A protein surface rich in tyrosines poses a mixed chemical problem. Its aromatic rings offer broad faces to pack against, but the hydroxyls and backbone groups among them need hydrogen-bond partners once water is displaced. The site here is such a patch on NatC, an N-terminal methionine N(alpha)-acetyltransferase from Pleosporineae, and the binder is a nanobody. Every structure and binding outcome below is computed rather than measured.

Target sequence: MADSNHGGGAAKEAVELSYVQYEGTQEEQYLPSIRQLIGKDLSEPYSIYVYRYFLYQWGDLCFMTLDKDDNLIGVIISKLEPHRSGTYRGYIAMLAVQESYRGKGIASKLVSMAIDAMAARNADEVVLETEITNTASLKLYERLGFLRSKKLHRYYLNGNAAYRLILYLKEGTALKRPEGGHMHDMGMGMSDMQCVDEAGLIL

Starting nanobody: EVQLVESGGGLVQPGRSLTLSCAASGFTFSFIFMGWYRQAPGKQRELVAAIIDTTLIYADSVKGRFTISRDNAKNSIYLQMNSLRPEDTALYYCAAQPLSPKRSYWGQGTQVTVSS

In silico complex, binder last:
């Protein structure tokens, strides 16, 4: 009541943000917002079943940034599973932050939280792909220690290439032998063995 | 480049069957989602059936009549459409969504017309 003389000072309230792990009991509340935030710039939205695929299996590796009113400000979606090379590989599938909240370190914090959660579950490495022209994405991940492990030529419909970025969480994981038949079928891993110029130099 | 090519559409009488095929080529990544959508003139595109990982998904309007399947050796999915009805008339699209890049890929579509 006493701060009604804040009348002209509308936008100056300190932005109070909370960072929370996704919980499946709140699907009805958050899944639509997650789809909207991630799909905002896509010409064709992902099916809701793609989001459920991640959130049902790896909700504990997915984190949200909420404002004081529980509005979704940012989200990271990840998974963690055995890779055919014998490593236990984390993957950052999706990362989005509301445009008006960018430049405030939110994406970096979400990525750090996901990496820490994957490391706590004994991940050997974390991987993602991004367009070679996406300077903001490259800066974000490289500042966190990600290395360019592979260039994926003509990866997108427009002919643009992508980088695969990798963060090693354990010494020597890139050379880890498969354990007891943990090899999996063709995922994104078969193309990993081509054009490893930058990863080899950085390591 | 990624290509999705549908085939198997046509004109059929009500109560008959068709099998649609979608062959994928030109990719360096795997698709987490592959499925069939359809769009009738003047209507919004709707999901018909899909495979995500190992889970099969069907729209209520086709459940029990349509069956989706995948042949990984041929990089193909199929839609077996039984007991076809006039309301199944639409342009049927194959769609695929990889984990990266974060894009949807679509075929050109194959027309299914159910009419007496």
């Amino acid at each position: 009541m006493a701060d009604s003389n804040h009348g002209g000072g509308a936008a100056k309230e300190a932005v109070e943000l909370s960072y929370v792990q996704y919980e499946g009991t709140q699907e009805e509340q958050y899944l639509p917002s997650i789809r909207q935030l991630i799909g905002k710039d896509l010409s064709e939205p992902y099916s809701i079943y793609v989001y459920r695929y991640f959130l049902y299996q790896w909700g504990d590796l997915c984190f949200m940034t909420l404002d004081k009113d529980d509005n979704l400000i940012g989200v990271i979606i990840s998974k963690l599973e055995p890779h055919r090379s014998g490593t236990y590989r984390g993957y950052i599938a999706m990362l989005a932050v509301q445009e008006s909240y960018r430049g405030k370190g939110i994406a970096s914090k979400l990525v750090s939280m996901a990496i820490d959660a994957m490391a706590a579950r004994n991940a050997d490495e974390v991987v993602l792909e991004t367009e070679i022209t996406n300077t903001a994405s490259l800066k974000l991940y490289e500042r966190l220690g990600f290395l360019r492990s592979k260039k994926l030529h003509r990866y997108y419909l427009n002919g643009n290439a992508a980088y695969r970025l990798i963060l090693y969480l354990k010494e020597g994981t890139a050379l880890k032998r498969p354990e007891g038949g943990h090899m999996h079928d063709m995922g994104m891993g078969m193309s990993d063995m081509q054009c490893v110029d930058e990863a080899g130099l950085i390591l | 480049e990624v290509q999705l090519v549908e085939s198997g559409g046509g004109l059929v009488q009500p109560g008959r069957s068709l099998t649609l095929s979608c062959a994928a080529s030109g990719f360096t990544f795997s698709f987490i989602f592959m499925g069939w959508y359809r769009q009738a003139p003047g209507k919004q595109r709707e999901l018909v059936a899909a495979i995500i990982d190992t889970t099969l998904i069907y729209a209520d309007s086709v459940k029990g009549r349509f069956t989706i399947s995948r042949d990984n050796a041929k990089n193909s999915i199929y839609l077996q459409m039984n007991s076809l009805r006039p309301e199944d008339t639409a342009l049927y699209y194959c769609a695929a969504q990889p984990l990266s890049p974060k894009r949807s890929y679509w075929g050109q579509g194959t027309q299914v017309t159910v009419s007496s």

Numbering is sequential along each chain, with no antibody scheme. At the start, the binder's CDR1 and CDR2 loops cover a helical patch at target Y49, V50 and Y53, while CDR3 lies along the target loop from E44 to S47. Each step makes one substitution in the best design so far, and only improvements are kept.

Q: What does S30N, in CDR1, do to complex formation?

A: Complex formation is predicted to be disfavoured. Binder S30 has no consistent contact with the target, and the asparagine variant cannot be placed reliably, so the contacts leave this loss unexplained.

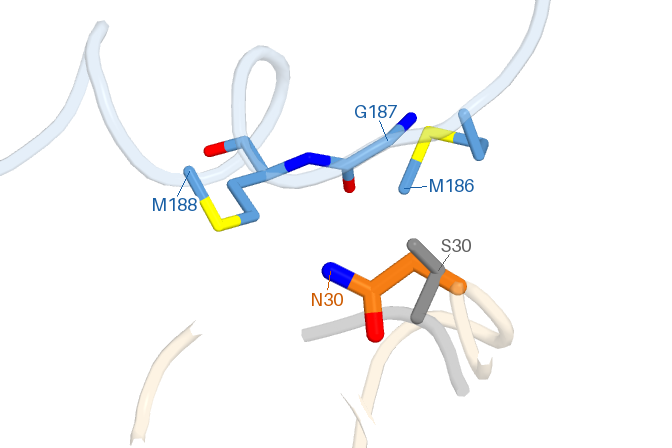
S30N laid onto the earlier design's pose, with the old side chain gray, the new one orange and target M186, G187 and M188 blue. Each close-up shows one of several predicted models, with close polar atoms joined by dashes; a bond that most other predictions lack is treated as absent in the text.

Q: Is Q97L, in CDR3, favourable or unfavourable for binding?

A: Strongly unfavourable, by prediction. The glutamine rests against target Y46 and S47 and hydrogen bonds to the S47 backbone. Leucine's side chain cannot form that bond, which may be why no convincing complex emerges.

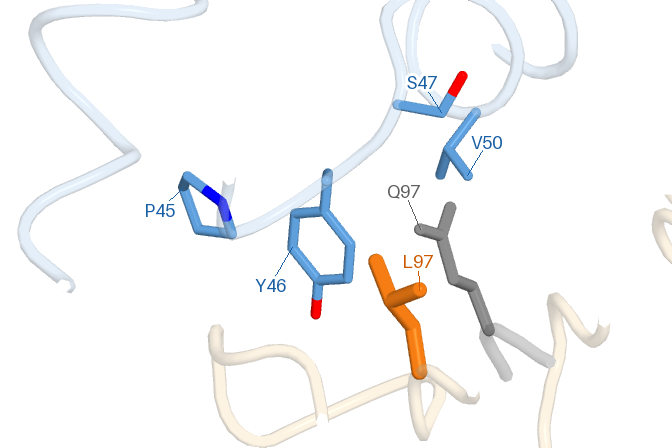
Q97L with target P45, Y46, S47 and V50.

Q: Does the P101L variant outperform the best design so far?

A: No, it is predicted to underperform. The backbone of this CDR3 proline hydrogen bonds to target Y46, and with leucine the binding geometry becomes uncertain. Proline's rigid ring may hold the loop in shape for that bond.

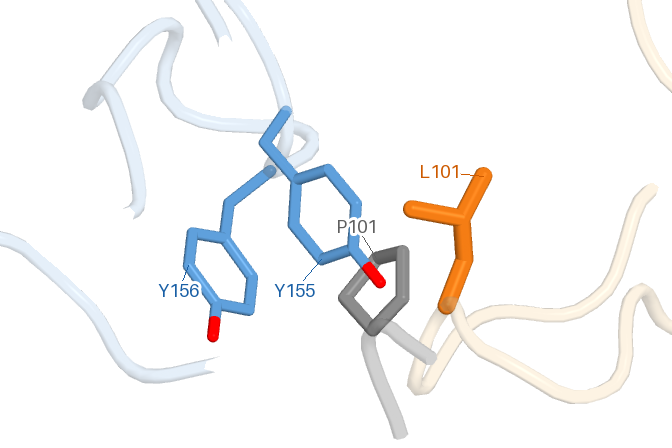
P101L with target Y155 and Y156.

Q: What does I57A, in CDR2, do to binding?

A: It leaves predicted binding about the same. Alanine still touches target Y49, as isoleucine does, and binder Q97 gains a hydrogen bond to the backbone of target P45. The extra bulk seems dispensable, but a tie leaves isoleucine in place.

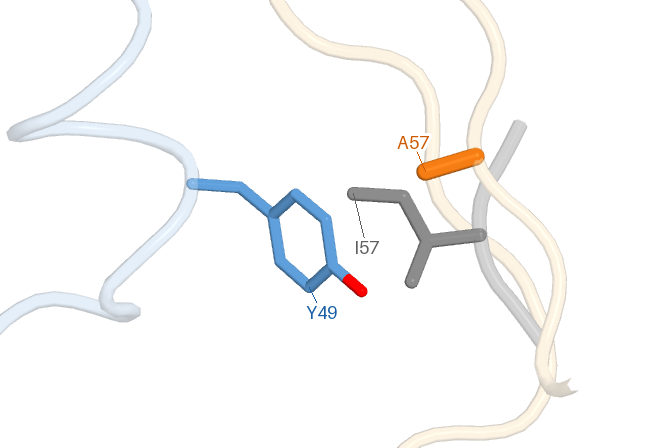
I57A with target Y49.

Q: Does the Q97V variant bind more tightly or more loosely?

A: Far more loosely, the prediction says. Valine is short and nonpolar, with no amide to offer the backbone of target S47, and the nanobody finds no dependable position.

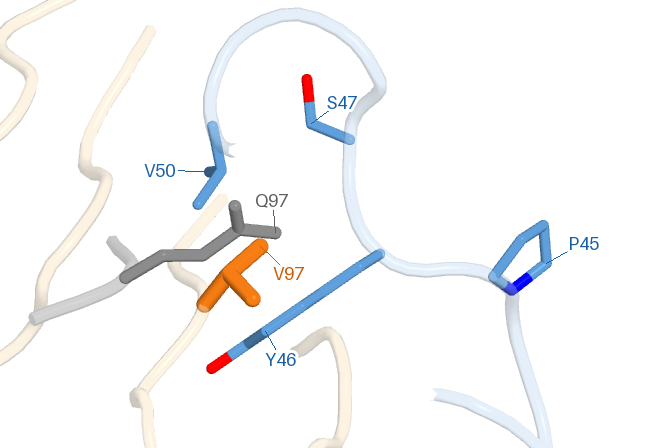
Q97V with target P45, Y46, S47 and V50.

Q: How does Q97F affect complex formation?

A: It is predicted to be heavily disfavoured. An aromatic ring could in principle stack on target Y46, yet no credible arrangement appears. The likely cost is again glutamine's hydrogen bond.

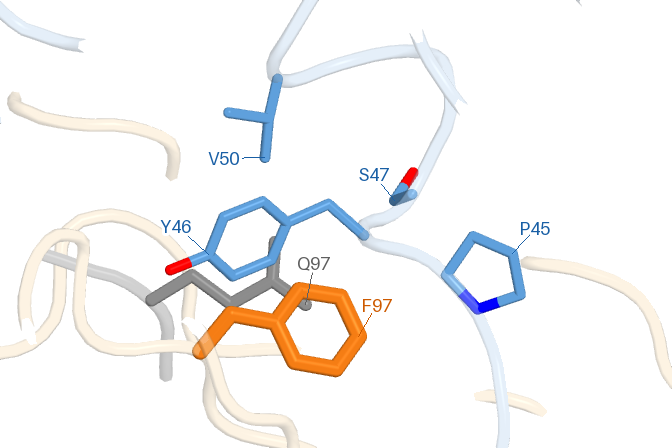
Q97F with target P45, Y46, S47 and V50.

Q: Is K102F, in CDR3, favourable or unfavourable?

A: Unfavourable, as modelled. Lysine lies against target Y46, whereas phenylalanine also reaches target I38, L42 and M94. The nanobody shifts, and its V2 meets target L157. The added hydrophobic contacts may not repay the change in position or the lost charge.

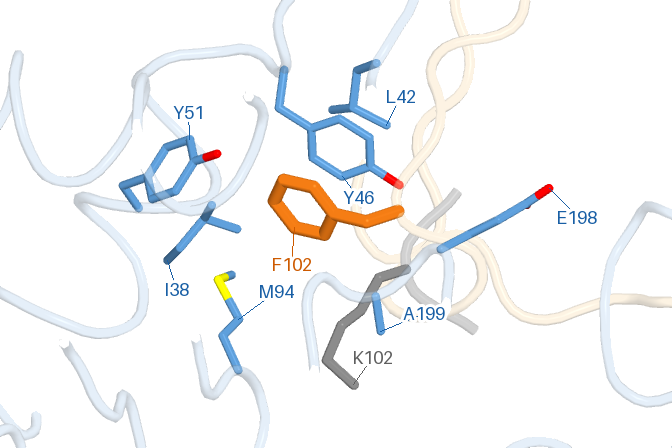
K102F with target residues including I38, L42, Y46 and M94.

Q: Does P101Y beat the best design so far?

A: No, its predicted binding falls far behind. With tyrosine there is no trustworthy complex in which to find the backbone bond to target Y46. Like leucine, it adds bulk and removes proline's constraint, and either could unsettle CDR3.

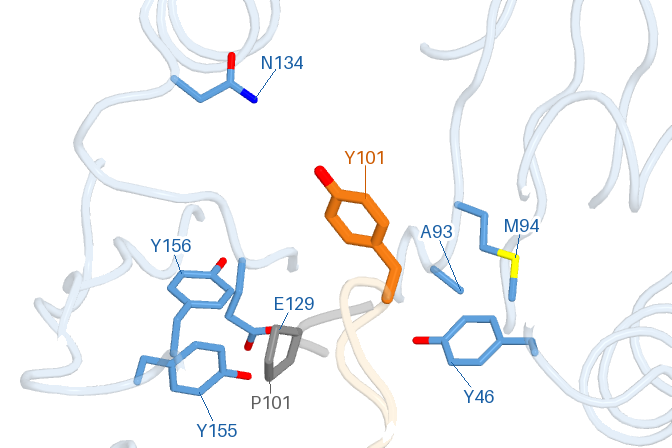
P101Y laid onto the earlier design's pose, with target residues including Y46, M94, E129 and Y156.

Q: What effect does Y105D, in CDR3, have on binding?

A: It impairs predicted binding. The tyrosine only grazes target L157, but with aspartate the whole placement becomes doubtful. A short, charged side chain is plausibly a poor neighbour for that leucine.

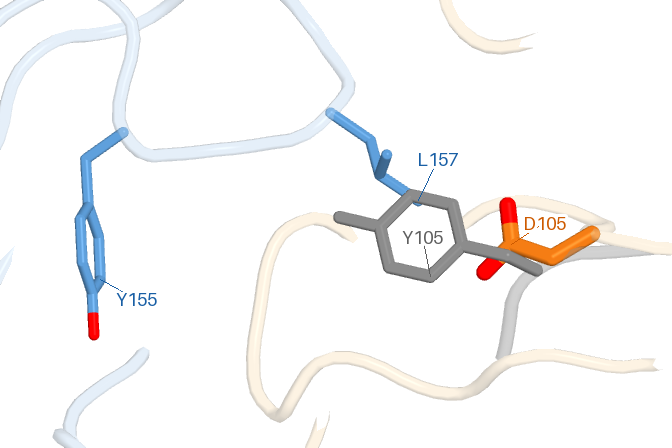
Y105D with target Y155 and L157.

Q: Does Y105F tighten or loosen the nanobody's hold?

A: Neither; it is expected to bind about as well. The binder moves, and phenylalanine sits more fully against target L157. Together with the aspartate result, this suggests that the ring matters more than its hydroxyl.

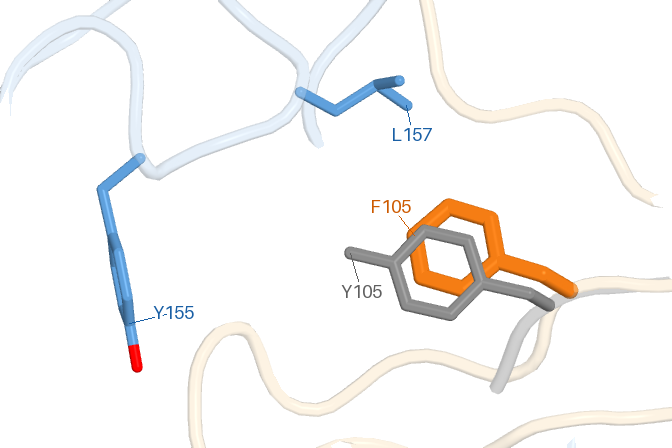
Y105F with target Y155 and L157.

Q: What does S30G mean for complex formation?

A: It is predicted to be essentially unaffected. The nanobody repositions, but glycine, like serine, makes no lasting contact with the target. The serine hydroxyl appears unnecessary.

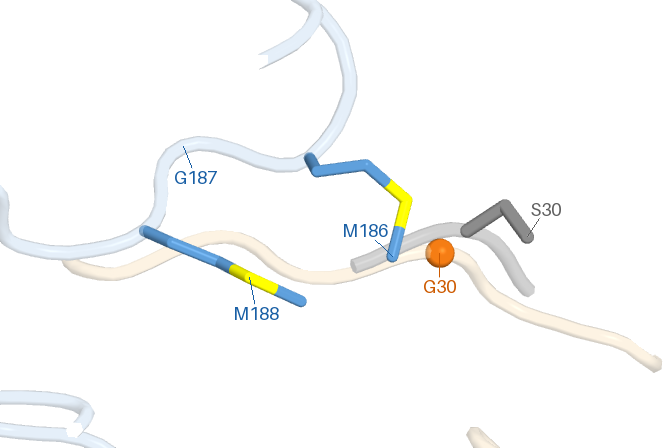
S30G with target M186, G187 and M188.

Q: Is S104G, in CDR3, favourable or unfavourable for binding?

A: Very unfavourable, by computation. Serine nestles against target E44, and the glycine variant has no well-defined bound position. Glycine both removes the side chain and frees the backbone, so lost contact and a floppier loop are both possible causes.

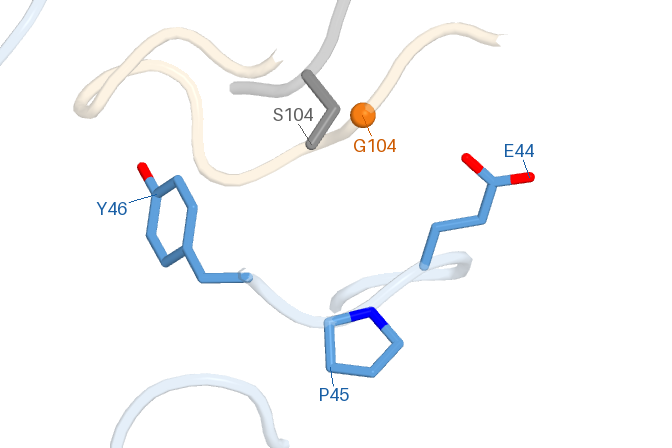
S104G with target E44, P45 and Y46.

Q: Does F29M, in CDR1, outperform the best design so far?

A: No, it is predicted to do worse. Phenylalanine just brushes target Y155, while methionine packs against it in a shifted complex. That contact does not explain the loss, but this phenylalanine often supports CDR1 from within in nanobodies, and it may do so here.

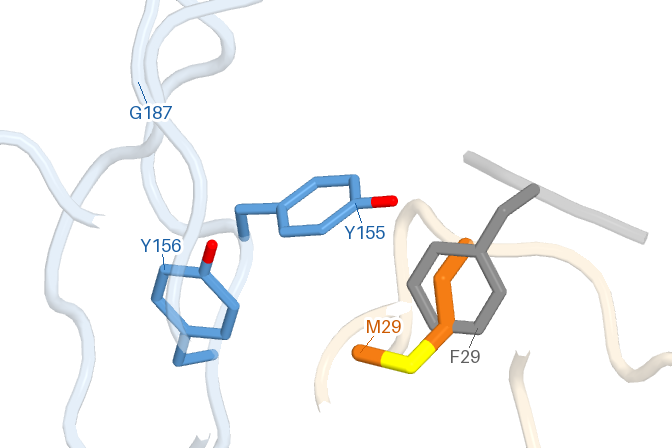
F29M with target Y155, Y156 and G187.

Q: What does S30A do to binding?

A: Modelled binding is about unchanged. Alanine also lacks a regular target partner, although binder Q97 picks up the bond to the target's P45 backbone. Since serine, glycine and alanine fare alike and asparagine does worse, small size may be what counts here.

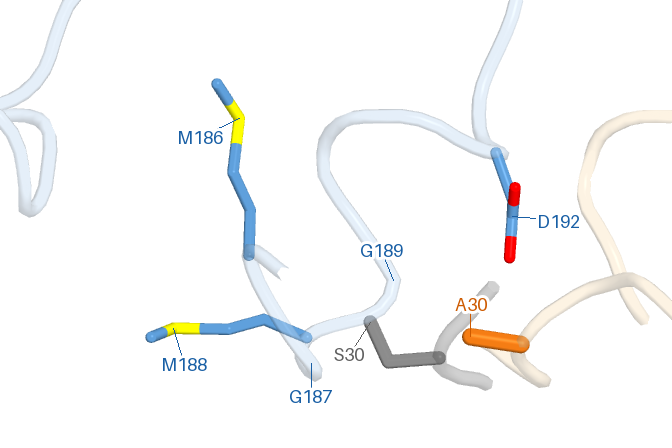
S30A with target residues including M186, G187 and M188.

Q: Does S100A, in CDR3, make binding tighter or looser?

A: Neither; predicted binding is on a par. Serine's faint contact with target Y155 disappears as the nanobody shifts, which suggests it contributes little. The starting sequence is still the best design so far.

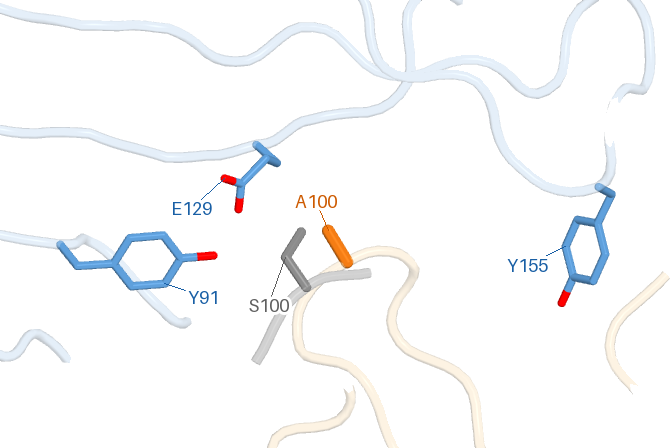
S100A with target Y91, E129 and Y155.

Q: How does P98S, in CDR3, affect complex formation?

A: Complex formation is predicted to be strongly favoured, and the substitution is carried forward. Serine keeps the hydrogen bond from this position's backbone to target Y46. The gains appear on either side as the binder resettles: its Q97 bonds to the backbone of target P45, and its L99 now meets target Y46.

Removing proline's constraint may let CDR3 fit the target loop more closely. The P45 bond alone is unlikely to be the reason, because it also appears with the neutral I57A and S30A.

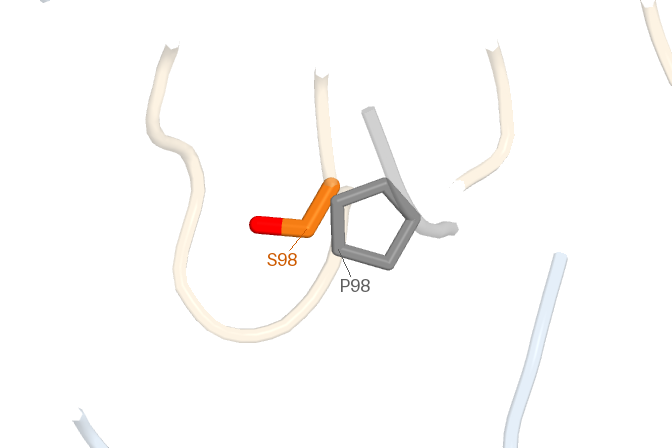
P98S, with no target residue close enough to be drawn.

Q: With S98 in place, is Q97L favourable or unfavourable?

A: Strongly unfavourable again, in the prediction. Leucine contacts target S47 and V50, and binder D53 gains a salt bridge to target K79. These apparently cannot replace glutamine's bonds to the target's P45 and S47 backbone and its packing against Y46, so Q97 stays.

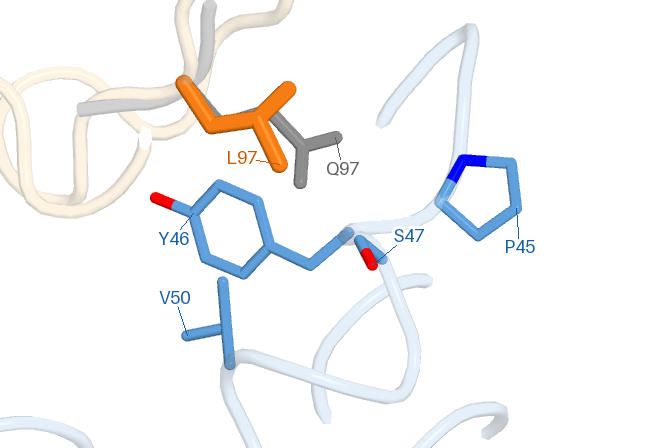
Q97L with target P45, Y46, S47 and V50.

Q: Does adding F33Y, in CDR1, outperform the best design so far?

A: Yes, it is predicted to bind better, and it is kept. Tyrosine preserves phenylalanine's contacts with target S47 and V50, while a shift brings binder I52 against V50 too. No hydrogen bond to the target appears for the new hydroxyl, so the benefit may come from the adjusted fit.

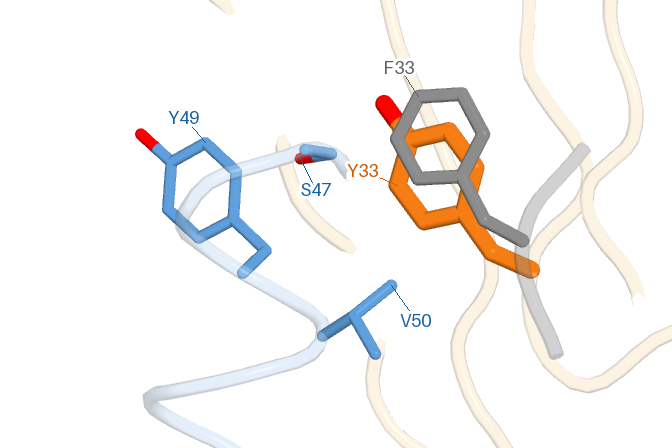
F33Y with target S47, Y49 and V50.

The best design overall combines P98S and F33Y. It is predicted to bind far better than the start, with a confidently modelled interface.

Final nanobody: EVQLVESGGGLVQPGRSLTLSCAASGFTFSFIYMGWYRQAPGKQRELVAAIIDTTLIYADSVKGRFTISRDNAKNSIYLQMNSLRPEDTALYYCAAQSLSPKRSYWGQGTQVTVSS

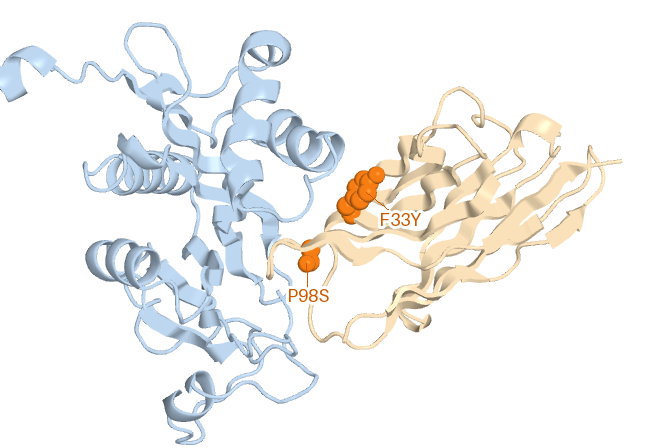
The whole final complex, with the target pale blue, the binder pale orange and the side chains from F33Y and P98S as orange spheres.

For this target, the predictions favour a binder that pairs polar contacts along the target's E44 to S47 loop with hydrophobic cover for the neighbouring helix. In CDR3, that means glutamine at 97 to bond with the target backbone, serine over proline at 98, and L99 against target Y46 and F54. They also favour keeping binder P101, which ends up against target Y156, and K102, which lies along target L42, Y46 and M94 and bonds to the A93 backbone. Binder S104 and W106 engage target E44.

Over the helix, the predictions prefer tyrosine to phenylalanine at binder position 33, with binder I32 and I52 covering target V50 and Y53. In the starting design, they tolerate alanine at 57 or 100, a small residue at 30 and phenylalanine at 105. They argue against hydrophobic replacements at 97, bulky ones at 101, phenylalanine at 102, glycine at 104, aspartate at 105, methionine at 29 and asparagine at 30.